A binder at this site on the PpiC domain of the chaperone SurA, from Idiomarina loihiensis, faces mixed chemistry. Greasy side chains, which favor burial, lie beside loops rich in serine, glycine and aspartate, whose polar groups need new partners when water is displaced.

Target sequence: QTEYRLAQILISADSNSSQAELEKAKERANTVLNLLDKGSDFADLAVRSSSGSAALDGGDLGWMTVNGMPTLFAEAVDGKSVGDVVGPIRSGIGFHILKVQD

Starting binder, a 64-residue minibinder: SRIRRRIRFAIENFARVMIAAERAEEEAGGDDEEAEEEIRELEEFVRFEFRILLRQIRKALEEQ

Folding the sequences together gives this model.
């Protein structure tokens, strides 16, 4: 039973979003990913940019099993290592960026 | 206070996920497999986000 400790940055875009709004949200998600690639702190970006429930906690989602996470998350983190950042992941609530913290 | 802000932020996110799931259910009709997959996906997110909300509440109470 594999456990992951994940952090999240969510850029909200729901099913009512226009194509233009979705493209804008994707651009914002890619900007965050670029900043992470340049060495920006994940937790700081989550506080500044994330709409997710854990944003003010640096995006930290805590420990979870593969069965305890959404299927999209499980698929995205499969095979990833500690420190890896994954995304953007498109869902019905927006674009997700995940970090495998432990 | 910071504790109230953290909890409010988490509740607002959970509410958005619930609204998205309700809209998907309202738009579903007949045998539309794409709509059913979206509903299933959003139901997974509802359950997940509820756990994250509870985690944020627990952490806020521990910080008192």
């Amino acid at each position: 039973q594999t456990e992951y400790r994940l952090a999240q940055i969510l850029i909200s875009a729901d099913s009512n979003s226009s194509q233009a709004e979705l493209e804008k949200a994707k651009e914002r998600a890619n900007t965050v990913l670029n900043l992470l690639d340049k060495g920006s702190d994940f937790a700081d970006l989550a506080v500044r940019s994330s709409s997710g429930s854990a944003a003010l906690d640096g995006g930290d989602l805590g420990w979870m099993t593969v069965n305890g996470m959404p299927t999209l998350f499980a698929e995205a983190v499969d095979g990833k290592s500690v420190g890896d950042v994954v995304g953007p992941i498109r869902s019905g609530i927006g674009f997700h960026i995940l970090k495998v913290q432990d | 206070s910071r504790i109230r802000r953290r909890i409010r932020f988490a509740i607002e996110n959970f509410a958005r996920v619930m609204i998205a799931a309700e809209r998907a259910e309202e738009e579903a009709g007949g045998d539309d497999e794409e709509a059913e997959e979206e509903i299933r996906e959003l139901e997974e997110f509802v359950r997940f986000e509820f756990r994250i909300l509870l985690r944020q509440i627990r952490k806020a109470l521990e910080e008192q």

The binder met the site with two helices. A script chose mutations, each made on the best design so far, the incumbent. Nothing was measured: all structures and effects on binding were computed.

## Variant 1: A10V

A10V left predicted binding about the same. In helix 1, alanine had rested against target S53, and the bulkier valine only grazed it. Binder N13 lost its hydrogen bond to S53 while small contacts formed elsewhere. The starting design remained the incumbent.

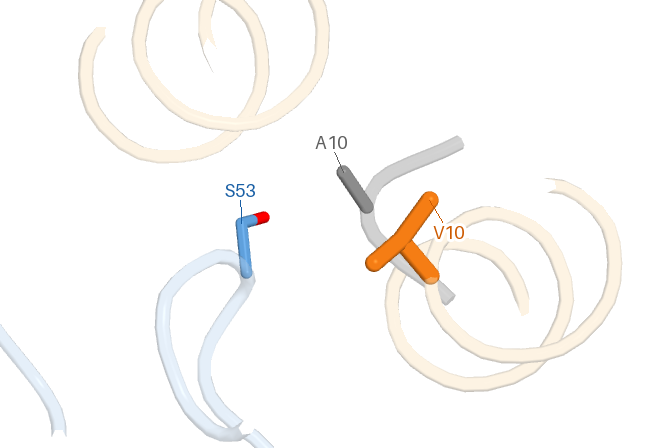
A10V near target S53, with the old side chain gray, the new one orange and target residues blue. Dashes in these pictures mark polar contacts in a single prediction; the description keeps to bonds found in a majority of the models.

## Variant 2: Q56Y

Predicted binding was stronger with Q56Y, which was carried forward. The helix 2 glutamine had only brushed the target's S53, A54, D57 and D60, whereas tyrosine lay against D57 and hydrogen-bonded to it. Binder R6 also gained contacts with target L56 and D57. A firmer hold on this loop probably outweighed losses along helix 1, including binder F9's contact with L56.

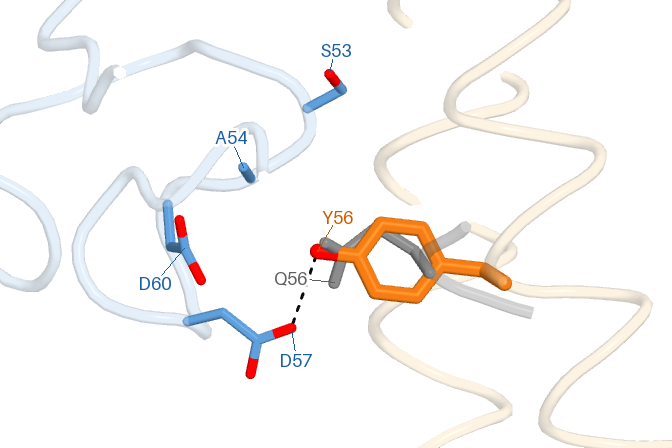
Q56Y with target S53, A54, D57 and D60.

## Variant 3: E44Y

E44Y weakened predicted binding and was dropped. The helix 2 glutamate had touched target P70 and hydrogen-bonded to both the backbone and side chain of T71. Tyrosine lay against M69 and P70 and bonded to the M69 backbone, apparently a poor exchange for the T71 bonds.

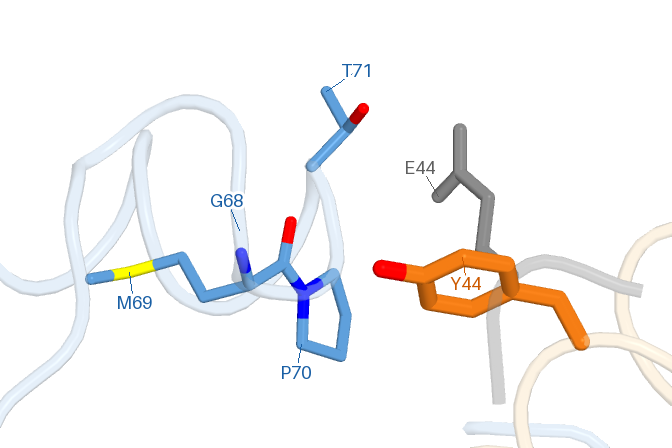
E44Y beside target M69, P70 and T71.

## Variant 4: E44M

With E44M, predicted binding was also weaker than the incumbent's. Methionine has no carboxylate to accept those hydrogen bonds, and it scarcely reached target T71. Both replacements suggested that glutamate's polar pairing mattered more here than hydrophobic surface, and E44 stayed.

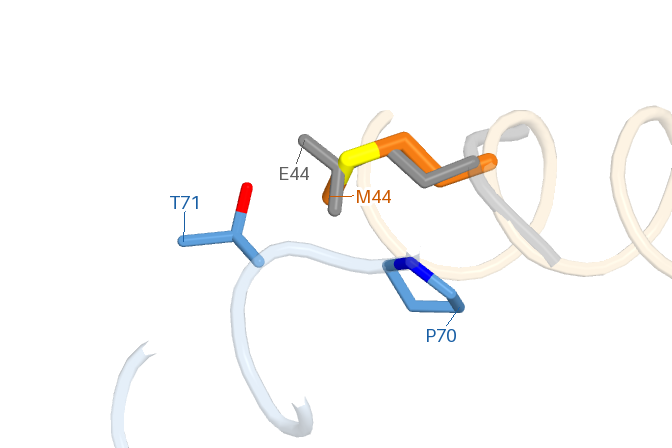
E44M near target P70 and T71.

## Variant 5: F9I

F9I gave stronger predicted binding and joined Q56Y in the incumbent. By now the helix 1 phenylalanine only skimmed target G52, S53 and A55. Isoleucine settled against S53 and L56, while binder N13 regained its hydrogen bond to S53 and binder I52 made contact there too. A compact, branched side chain seemed to fit this loop better than a broad ring.

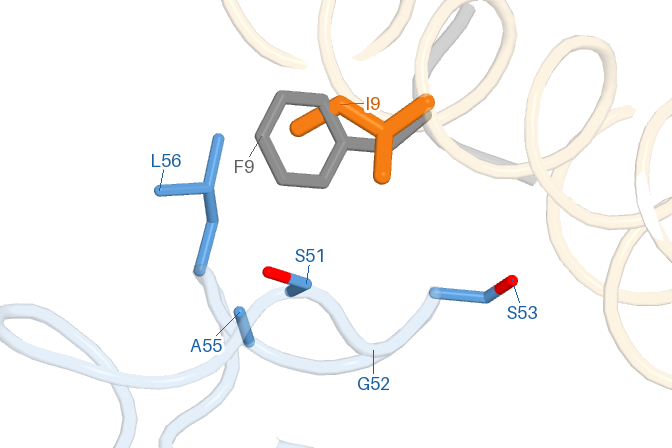
F9I along target S51, G52, S53, A55 and L56.

## Variant 6: I52S

Predicted binding became far weaker with I52S, so isoleucine was retained. It had reached from helix 2 to target S53, but serine found no lasting contact. Binder R6 also exchanged contacts at target L56 and D57 for ones at S53 and A54. Removing the hydrophobic bulk may have left this region poorly supported.

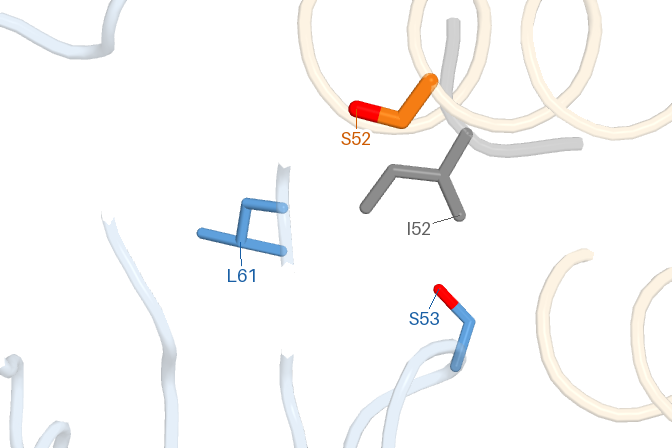
I52S with target S53 and L61.

## Variant 7: I9A

Trimming the side chain with I9A made predicted binding weaker. Alanine lost isoleucine's contact with target L56 and hardly met S53, and binder N13 lost its hydrogen bond to S53. Taken with the earlier phenylalanine, this pointed to a preference for intermediate size. I9 stayed.

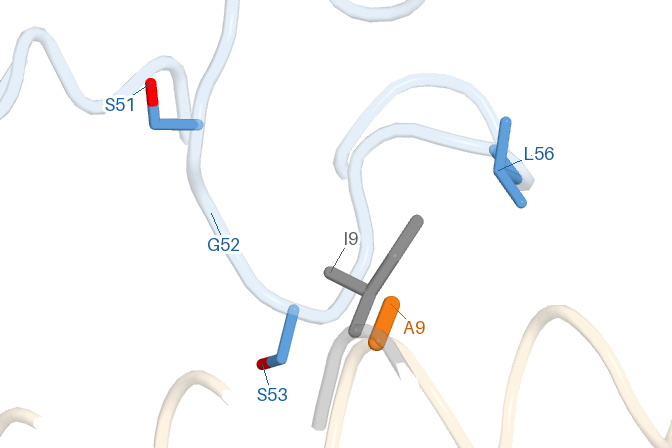
I9A beside target S51, G52, S53 and L56.

## Variant 8: L42F

L42F was predicted to bind far more weakly and was discarded. The helix 2 leucine had sat against target G92, whereas phenylalanine met I93 and the binder shifted on the target. Binder R5 and R6 lost contacts at the L56 and D57 loop. Glycine allows a close approach, and the ring may have been too large to preserve it.

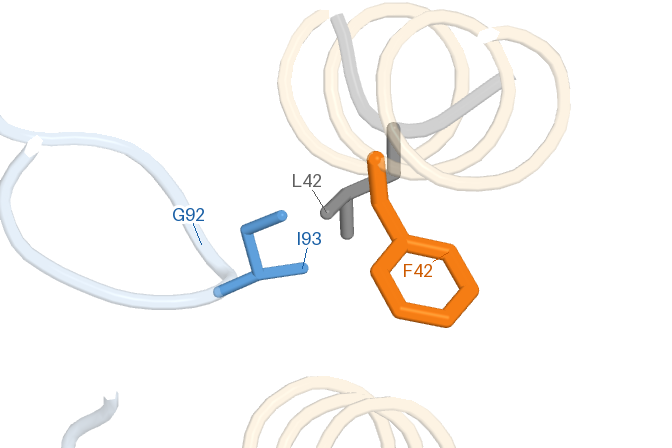
L42F next to target G92 and I93.

## Variant 9: I52Y

I52Y left predicted binding far weaker. Tyrosine reached more of the target than isoleucine, adding A54 and L61 to S53, but binder R55 lost contacts with D60 and L61, and binder Y56 stopped resting on D57. The ring probably crowded its neighbors. Isoleucine, having outperformed both a smaller and a larger polar residue, was kept.

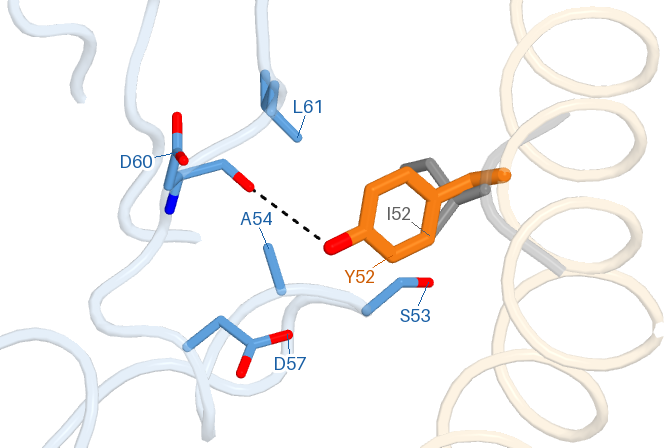
I52Y among target S53, A54, D57, D60 and L61.

## Variant 10: F48P

Far weaker predicted binding followed F48P, and the incumbent stood. Phenylalanine had nestled among the target's hydrophobic L61, M64, P70 and F73, while proline retained only P70. Proline also lacks the backbone NH that helix 2 would use for hydrogen bonding, so lost burial and helix strain could both have contributed.

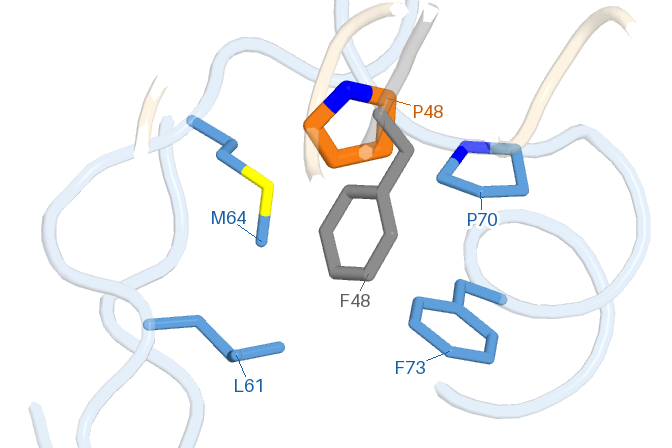
F48P facing target L61, M64, P70 and F73.

## Variant 11: R23E

R23E made little difference to predicted binding and was not adopted. The helix 1 arginine had leaned on target N16, and glutamate only brushed S15 and N16. Tolerance of a charge reversal suggested that this peripheral contact contributed little.

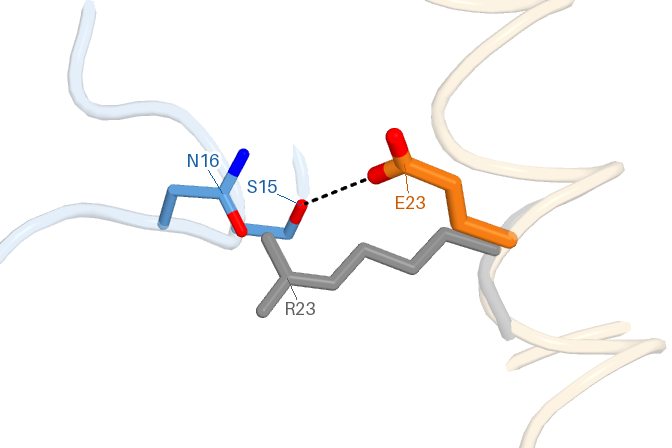
R23E near target S15 and N16.

## Variant 12: R6L

Predicted binding was far weaker with R6L, so R6 stayed. This helix 1 arginine had lain against target L56 and D57, hydrogen-bonded to the L56 backbone and formed a salt bridge with D57. Leucine merely grazed S53. Shorter and uncharged, it could replace neither polar interaction, which likely explained the drop.

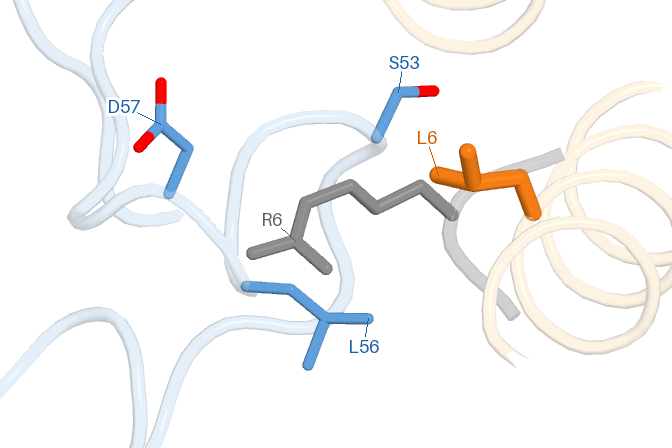
R6L with target S53, L56 and D57.

## Variant 13: N13Q

After N13Q, predicted binding was essentially unchanged, as was the choice of incumbent. The helix 1 asparagine had hydrogen-bonded to target S53 and the backbone of S51, while the longer glutamine simply rested on S53. Those bonds may have offered little advantage over bonds to water.

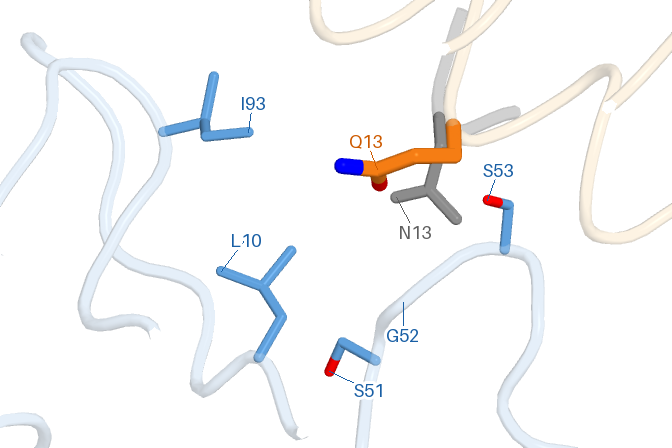
N13Q beside target S51, G52 and S53.

## Variant 14: R55F

R55F held predicted binding roughly level and was not taken up. The helix 2 arginine had touched target L61 and bonded to the backbone of D60 and L61. Phenylalanine made no persistent contact, although binder E44 regained target P70. The contacts did not readily explain why the loss cost so little.

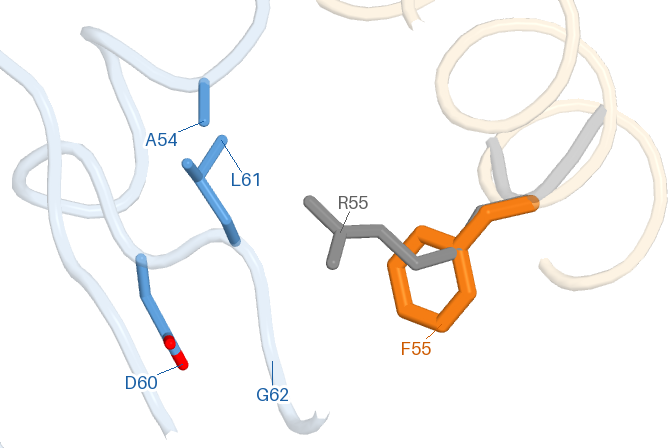
R55F near target D60, L61 and G62.

## Variant 15: E41R

Predicted binding barely moved with E41R, and the incumbent stayed. The helix 2 glutamate had contacted target L72 and S91 and hydrogen-bonded to the G92 backbone. Arginine kept only L72, while binder E44 gained contact with target T71. Either charge appeared acceptable here.

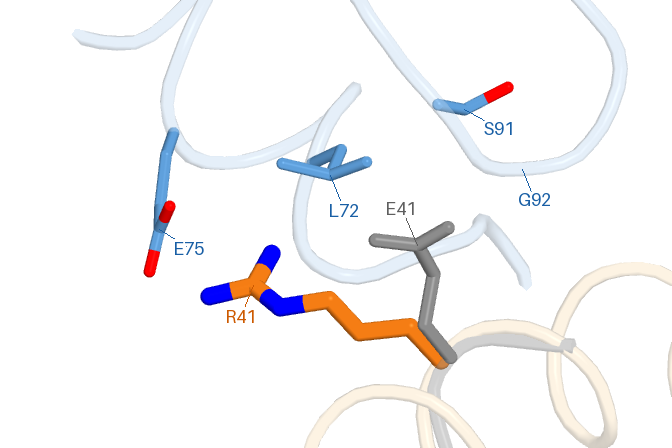
E41R with target L72, E75, S91 and G92.

## Variant 16: I11L

I11L had no appreciable effect on predicted binding and was set aside. Neither side chain made steady contact with the target from this helix 1 position, so exchanging similar hydrophobic residues probably left the interface undisturbed.

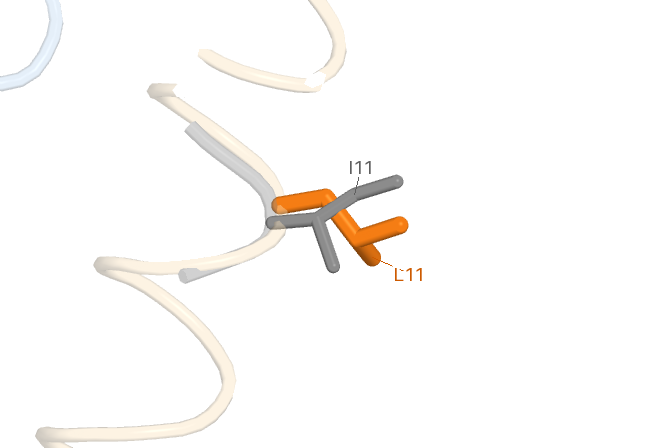
I11L, with no target residue close enough to draw.

## Variant 17: A20L

A20L strengthened predicted binding and entered the incumbent. Alanine had made no stable contact from helix 1, but leucine reached target D14. Binder R23 also gained a hydrogen bond to target N16, and binder E44 regained P70. Leucine cannot pair with aspartate's charge, so the benefit probably came from closer packing and these accompanying contacts.

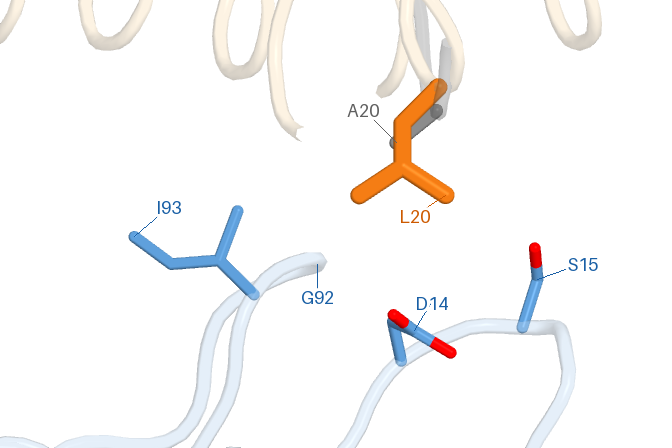
A20L among target D14, S15, G92 and I93.

## What the target favors

The best design combined F9I/A20L/Q56Y. Its predicted binding was far stronger than the starting design's, and its interface was modelled with confidence.

Final binder: SRIRRRIRIAIENFARVMILAERAEEEAGGDDEEAEEEIRELEEFVRFEFRILLRYIRKALEEQ

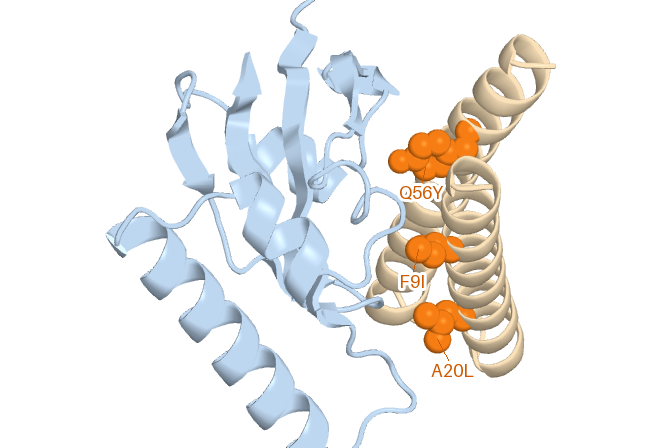
The final complex, with the target pale blue, the binder pale orange and the side chains that differ from the start as orange spheres.

The predictions favored a hydrophobic center, with binder F48 against target L61, M64, P70 and F73. Binder F45 covered the neighboring surface around F73, I93 and H96, though it was never varied. Nearby, medium-sized aliphatic side chains did best among those tried: binder I9 and I52 at target S53, and binder L42 at target G92. Leucine at binder position 20 usefully extended the interface to target D14.

The favored polar side chains had specific partners: binder R6 and Y56 at target D57, and binder E44 at target T71. Binder positions 10, 11, 13, 23, 41 and 55 each tolerated the one substitution tried.

The predictions argued against aromatic rings at binder positions 9, 42 and 52, very small residues at 9 and 52, proline at 48, and giving up the polar pairings of R6 or E44. Extra bulk appeared to help where it reached unused surface without disturbing its neighbors' contacts.